Engineer: The target is a bacteriocin immunity protein: MEKKLINEIITDLTDELSKDKDFDEDALSSKVKNAVREIRRDRNYPVSYGEEQIMNDLNNYYSNIRELALYDYNQIGAEGQLAHSENGTSRTWKNRIDCKDGVVAFCR

The starting nanobody, numbered sequentially along its chain, is: QLQLVESGGGLVQAGGSLRLSCTASGSTNSMGWFRQGPGKEREFVAVISWSSGRTYYVDSVKGRFTISRDNAKNTLYLQMNSLKSEDTAVYYCAAAIRRSYELDYWGKGTRVTVSS

Predicted complex (target, then binder):
Amino acid sequence: MEKKLINEIITDLTDELSKDKDFDEDALSSKVKNAVREIRRDRNYPVSYGEEQIMNDLNNYYSNIRELALYDYNQIGAEGQLAHSENGTSRTWKNRIDCKDGVVAFCR
Amino acid sequence: QLQLVESGGGLVQAGGSLRLSCTASGSTNSMGWFRQGPGKEREFVAVISWSSGRTYYVDSVKGRFTISRDNAKNTLYLQMNSLKSEDTAVYYCAAAIRRSYELDYWGKGTRVTVSS
């Protein structure tokens, strides 16, 4: 179940990114796995939820996971710069938190 | 301190409909509905997002429940159709006042009982 969601998102993003000469599928795979784990953590599922319930719910957050993974993938290398100007078409004009729009925790 | 007041709960026969309301005492960001059935943990039902108005639902209510809001009235709604006995619960309104995955403000709940 988790592998299926991860693989669907990797395939989706690879279709978008594979023509870039610097495309790094291993890095993308890592960011997708991390995005799934982060959103799963943020949802704070009850301990009574089984893995199947959790994965079915996470499928509803496909877009959030995809966007978060893509955001983090595109930040590779930017962390090594003091500052740089982004072109208007490739700019990071949305904040990372916006990738998680609509992701809310179960009650605390 | 933000206050949330739910209303609209009651007794309804299976197959029936109810509309829940939640009035906020001030401006909110993301708002959602949660429920707690007898002997169960509180579970997520639906949320309307802080930036896009995007809605998310738990699978068991998709196609039957609709979340919406009226910003002029600071009011969140949950339209519940085709109710089942499994929907019997106390329904809680929850909100954040900032962009956050944590909903820090909670109402006292409104009881929904679905009789078969």
């Amino acid at each position: 179940m988790e592998k299926k969601l991860i693989n669907e998102i990797i395939t989706d993003l690879t279709d978008e990114l594979s023509k870039d000469k610097d495309f790094d599928e291993d890095a993308l795979s890592s960011k997708v796995k991390n995005a799934v784990r982060e959103i799963r953590r943020d949802r704070n599922y009850p301990v009574s939820y089984g893995e199947e319930q959790i994965m079915n719910d996470l499928n509803n957050y496909y877009s959030n996971i995809r966007e978060l993974a893509l955001y983090d993938y595109n930040q590779i290398g930017a962390e090594g710069q003091l500052a740089h100007s982004e072109n208007g078409t490739s700019r990071t004009w949305k904040n990372r938190i916006d990738c998680k729009d609509g992701v809310v925790a179960f009650c605390r | 301190q933000l206050q949330l007041v739910e209303s609209g709960g009651g007794l309804v026969q299976a197959g029936g409909s109810l509309r829940l309301s939640c009035t906020a005492s001030g401006s909110t960001n993301s708002m959602g509905w949660f429920r707690q059935g007898p002997g169960k943990e509180r579970e997520f039902v639906a949320v309307i997002s802080w930036s896009s108005g995007r809605t998310y639902y738990v699978d068991s209510v998709k196609g039957r429940f609709t979340i919406s809001r009226d910003n002029a009235k600071n009011t969140l709604y949950l339209q519940m159709n085709s109710l089942k006995s499994e929907d019997t619960a106390v329904y809680y309104c929850a909100a954040a006042i900032r962009r956050s995955y944590e909903l820090d403000y909670w109402g006292k709940g409104t009881r929904v009982t679905v009789s078969s």

Analyst: Every structure and every effect on binding here is a computational prediction, not a measurement.

Engineer: Binder Glu102 only grazes target Arg108. What happens to binding in the E102V variant?

Analyst: It likely stays put. Valine finds no lasting contact, so the glutamate's charge seems to add little. The starting design remains the current lead.

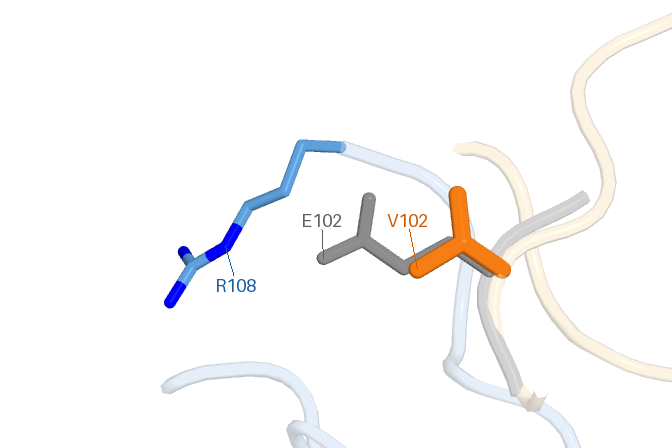
E102V beside target Arg108, with the old side chain gray, the new one orange and target residues blue. Only one of the repeated predictions is pictured each time, with dashes for its possible hydrogen bonds; the description keeps to bonds found in a majority of the models.

Engineer: Binder Thr28 and Arg98 have no steady hold on the target. For T28A+R98P, which way does binding move, if at all?

Analyst: Downward: predicted binding deteriorates, and no reliable pose emerges. Proline may constrain its loop, but the contacts offer no explanation, and neither substitution can be blamed alone.

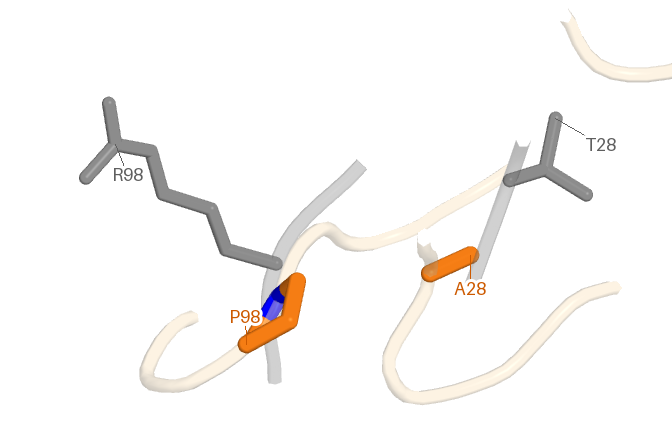
T28A+R98P, with no target residue close enough to draw.

Engineer: Binder Tyr101 rests on target Asp42 and forms a backbone-to-backbone hydrogen bond with target Ala105. Is binding lost with Y101G?

Analyst: No, it's predicted to be preserved. Glycine only brushes target Val104, and binder Ser51 loses a hydrogen bond to target Asp101. The ring appears dispensable in this design, and the current lead stands.

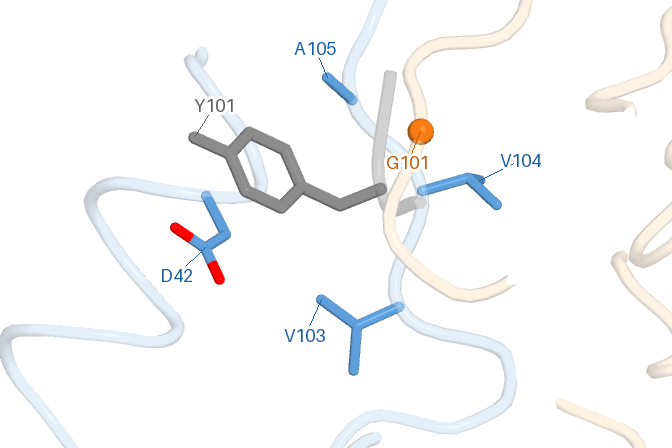
Y101G with target Asp42, Val103, Val104 and Ala105.

Engineer: Binder Leu103 sits against target Val104. What happens to binding with L103N?

Analyst: It likely goes down sharply, and the binder can't be placed with confidence. Asparagine is similar in size but polar, probably a poor partner for a hydrophobic valine.

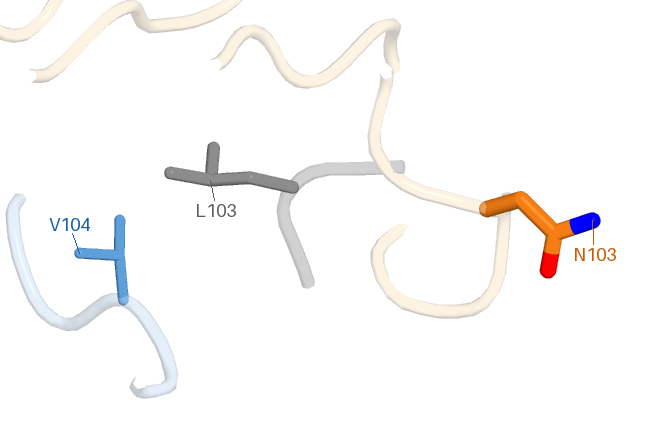
L103N laid onto the earlier design's pose, with target Val104.

Engineer: Binder Trp50 lies against target Lys100 and Asp101. For W50V, indicate the direction of any change.

Analyst: Upward: predicted binding improves, making this the current lead. Val50 has no steady contact, and binder Ser51 loses a hydrogen bond to target Asp101. However, binder Glu43 and Val58 now meet target Phe106, and binder Phe44 pairs backbones with it. Removing the bulky ring may let the nanobody settle around that phenylalanine.

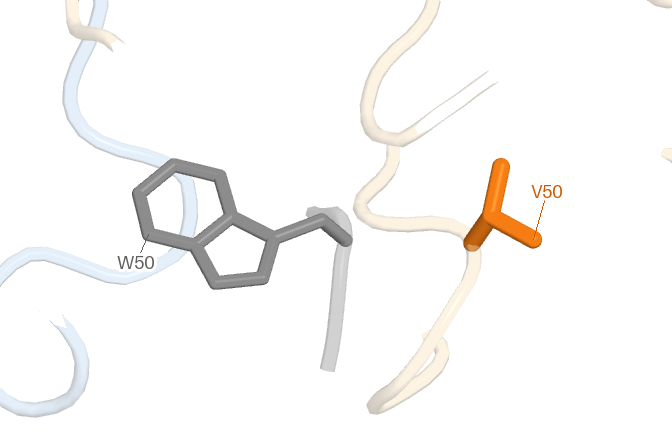
W50V, with the old binder laid onto the new pose and no target residue within drawing range.

Engineer: Binder Ser49 and Ser52 both hydrogen-bond to target Asp101. Is binding lost with S49N+S52Q?

Analyst: Yes, predicted binding declines steeply, with no dependable pose. Amides can donate hydrogen bonds too, but may be too long to fit where the short hydroxyls do. Their separate effects are unknown.

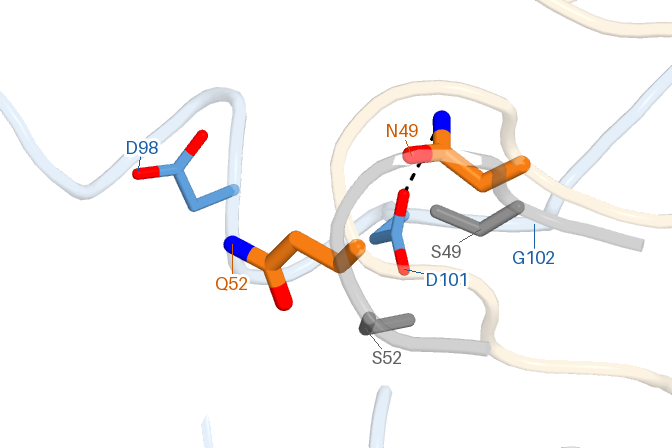
S49N+S52Q with target Asp98, Asp101 and Gly102.

Engineer: Binder Ser51 skims target Asp101, while binder Leu103 leans on target Val104. What happens with S51K+L103F?

Analyst: Binding likely falls a long way, and the pose becomes uncertain. The phenylalanine could crowd the valine, or the long lysine could disturb its loop.

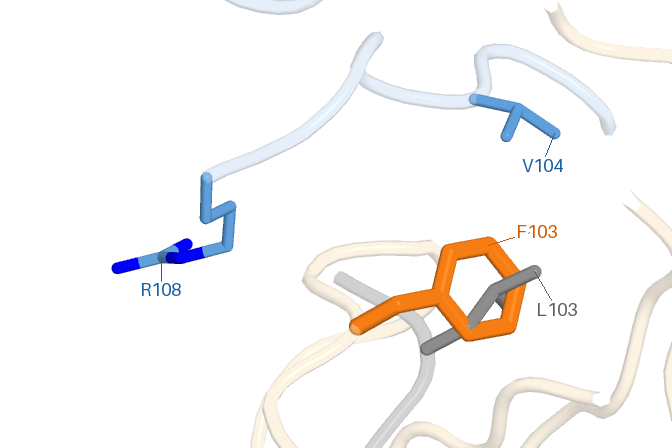
L103F with target Val104 and Arg108.

Engineer: S52G removes a binder hydroxyl that bonds to target Asp101. Which direction does binding take, if any?

Analyst: Downward: modelled binding deteriorates greatly. Gly52 holds no contact, binder Ser49 also lets go of target Asp101, and binder Glu43 and Phe44 lose their new interactions with target Phe106. The serine may anchor the wider arrangement, or glycine may make the loop too flexible.

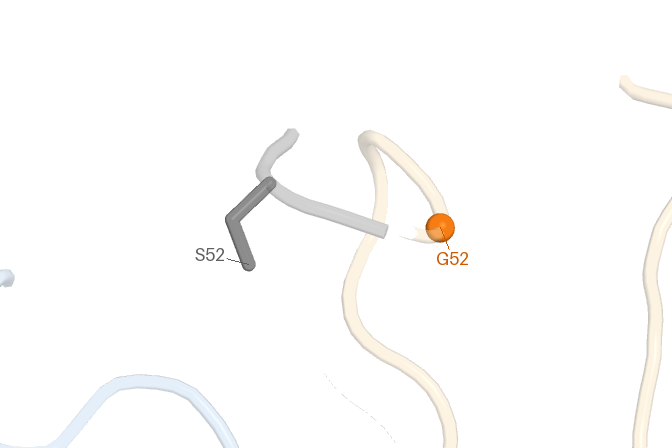
S52G, with the old binder laid onto the new pose and no target residue near enough to show.

Engineer: Binder Ser49 bonds to target Asp101, and binder Leu103 touches target Val104. Is binding lost with S49K+L103I?

Analyst: Yes, a large decline is predicted, without a trustworthy pose. Lysine complements aspartate's charge but may not fit, and isoleucine branches closer to the backbone than leucine. Either could be responsible.

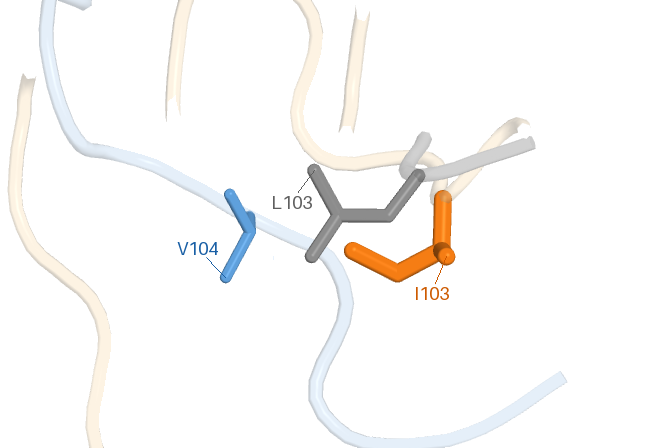
L103I laid onto the earlier design's pose, with target Val104.

Engineer: Binder Thr28 and Ser30 make no lasting target contact. What happens with T28A+S30L?

Analyst: Binding likely goes up, and both join W50V in the current lead. Ala28 remains unengaged, while Leu30 lightly touches target Gly102 and Val104. Binder Arg42 gains packing and a hydrogen bond with target Arg108, and binder Tyr56 bonds to the backbone of target Asp101, although binder Val47, Arg99 and Tyr101 lose some packing. Leucine may suit the nonpolar patch, but credit belongs to the pair.

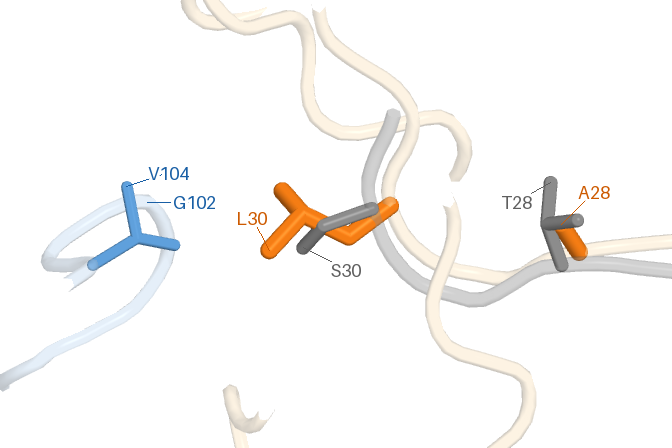
T28A+S30L with target Gly102 and Val104.

Engineer: Binder Thr55 has no regular partner on the target. For T55K, indicate the direction of any change.

Analyst: No directional change is predicted, so the current lead stays. Lysine finds no partner either, suggesting a tolerant position, though binder Arg42 loses its packing against target Arg108.

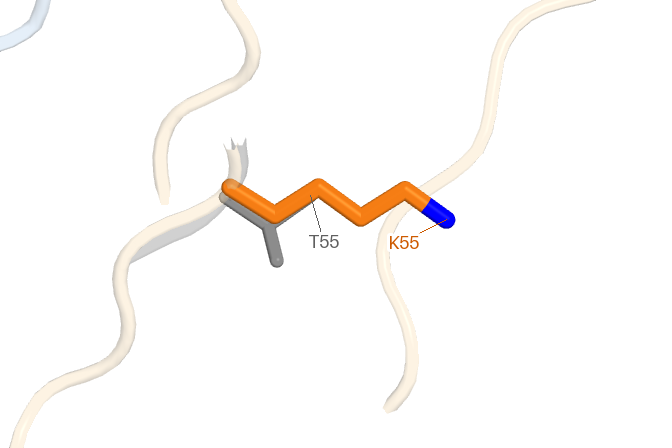
T55K, with no target residue close enough to draw.

Engineer: Binder Leu103 still rests on target Val104. Is binding lost with L103E?

Analyst: Yes, computed binding declines severely, leaving no reliable pose. Burying a charge against valine is probably costly. Together with L103N, this points to a need for a hydrophobic side chain.

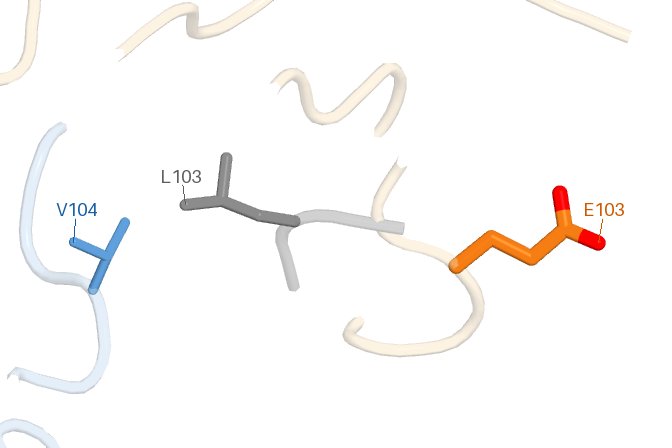
L103E laid onto the earlier design's pose, with target Val104.

Engineer: Binder Val47 grazes target Gly102, and binder Tyr101 now lies against target Ile97, Lys100 and Asp101. What happens with V47S+Y101F?

Analyst: Binding likely drops sharply. Ser47 bonds to the backbone of target Gly102, while Phe101 shifts to target Asp42 and Val103 and pairs backbones with target Ala105. Binder Leu30 and Arg99 gain packing, but binder Arg42 loses its backbone pairing with target Arg108, and binder Trp106 its packing there. Those losses may outweigh the gains, with neither substitution isolated as the cause.

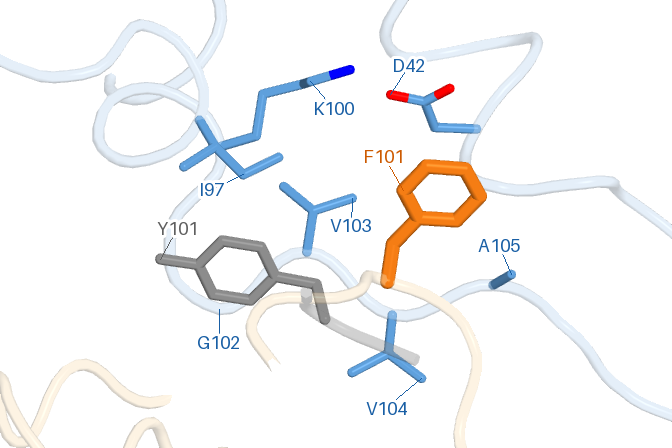
Y101F with target Asp42, Ile97, Lys100 and Gly102 through Ala105.

Engineer: Binder Tyr56 rests against target Tyr61 and Gly102, and hydrogen-bonds to the target's Asn64 and Asp101 backbone. For Y56S, which way does binding move, if at all?

Analyst: Downward: predicted binding deteriorates greatly. Serine keeps only the contact with target Tyr61. Binder Arg42 loses its grip on target Arg108, though binder Leu30 and Val47 settle against target Val104. Serine's hydroxyl probably can't reach the same partners, and it offers much less packing surface.

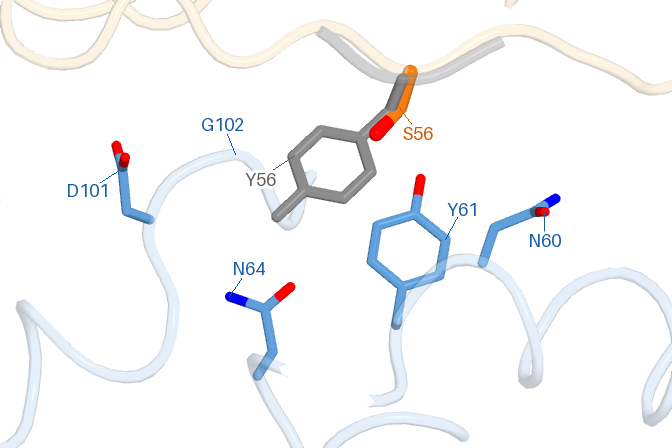
Y56S with target Asn60, Tyr61, Asn64, Asp101 and Gly102.

Engineer: Binder Ser49 bonds to target Asp101, and binder Arg99 forms a salt bridge with target Asp98. Is binding lost with S49G+R99N?

Analyst: Yes, it's expected to decline steeply. Gly49 has no steady contact, and Asn99 merely brushes target Ile97. Binder Leu30 gains packing with target Val104, but contacts with target Phe106 and Arg108 thin out. Releasing both aspartates plausibly loosens the interface, though each substitution's share is unknown.

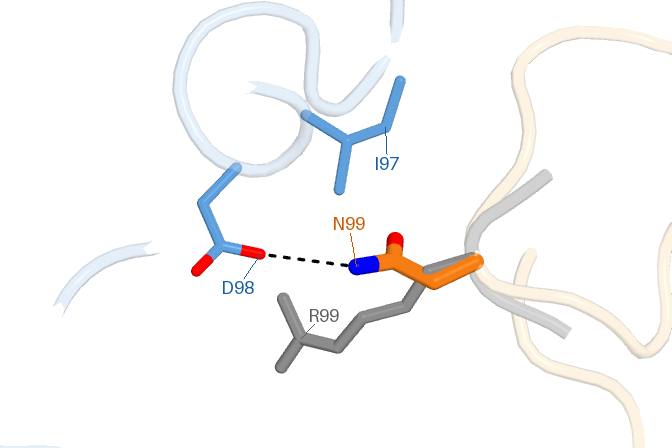
R99N with target Ile97 and Asp98.

Engineer: Binder Arg98 has no stable target contact. What happens with R98P alone?

Analyst: Binding likely goes up, and this becomes the current lead. Proline has no stable contact either, but binder Tyr101 now touches and hydrogen-bonds to target Asp98, which loses its salt bridge to binder Arg99. Proline may steady a useful loop shape. Since T28A+R98P fares worse in the starting design, the benefit seems to depend on the surrounding sequence.

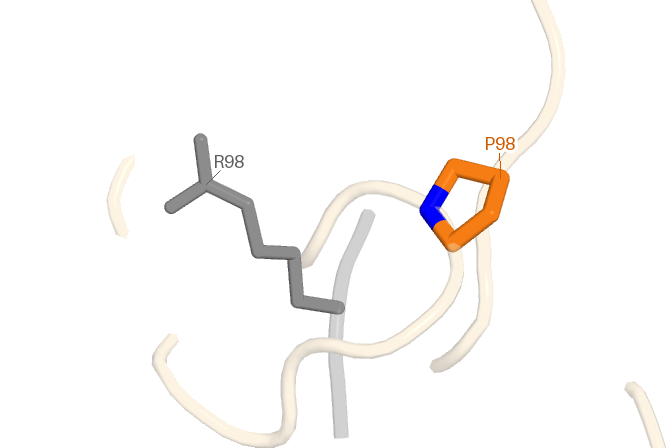
R98P, with the old binder laid onto the new pose and no target residue within drawing range.

Engineer: Binder Tyr56 lies against target Tyr61 and Gly102 and bonds to target Asn64. For Y56G, indicate the direction of any change.

Analyst: Downward: modelled binding deteriorates severely. Glycine keeps none of those contacts, and binder Arg54 loses its salt bridge to target Glu67. As with Y56S, a small residue apparently can't replace tyrosine's surface and reach.

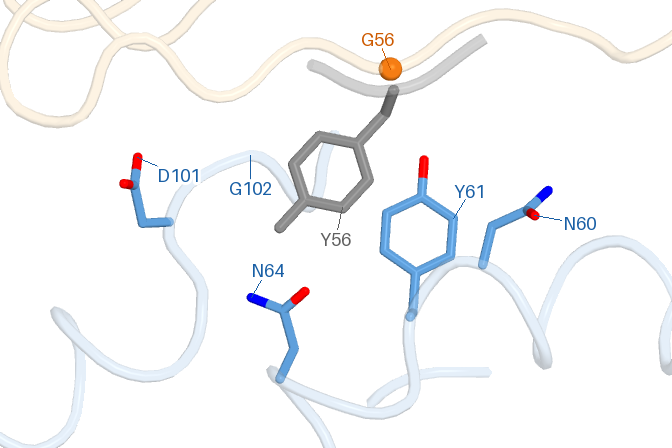
Y56G with target Asn60, Tyr61, Asn64, Asp101 and Gly102.

Engineer: Which design is best overall?

Analyst: T28A+S30L+W50V+R98P, with a confidently modelled interface and far better predicted binding than the start: QLQLVESGGGLVQAGGSLRLSCTASGSANLMGWFRQGPGKEREFVAVISVSSGRTYYVDSVKGRFTISRDNAKNTLYLQMNSLKSEDTAVYYCAAAIPRSYELDYWGKGTRVTVSS

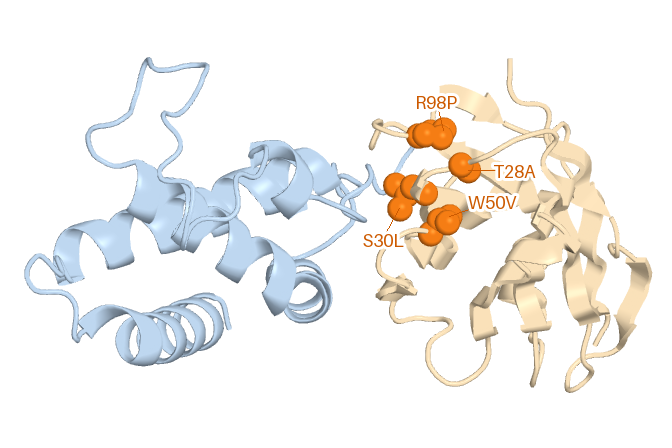
The final complex, with the target pale blue, the binder pale orange and side chains that differ from the start as orange spheres.

Engineer: What does this target want from a binder?

Analyst: The predictions favor a broad hold on its C-terminal stretch. Binder Glu43, Phe44 and Val58 surround target Phe106, while binder Phe34, Arg42 and Trp106 engage target Arg108, combining packing with backbone hydrogen bonds. These binder positions are never varied, so their roles are inferred from contacts.

The predictions also favor leucine at binder position 103 against target Val104, tyrosine at 56 reaching target Tyr61, Asn64 and Gly102, and small hydroxyls at 49 and 52, although only Ser49 retains its bond to target Asp101 in the final model. Valine at binder position 50 and, in this background, proline at 98 seem to help indirectly.

They argue against polar or charged replacements for binder Leu103, shrinking Tyr56 and removing the Ser52 side chain. Longer residues at binder positions 49 and 52 also look unfavorable, though that evidence comes only from paired substitutions.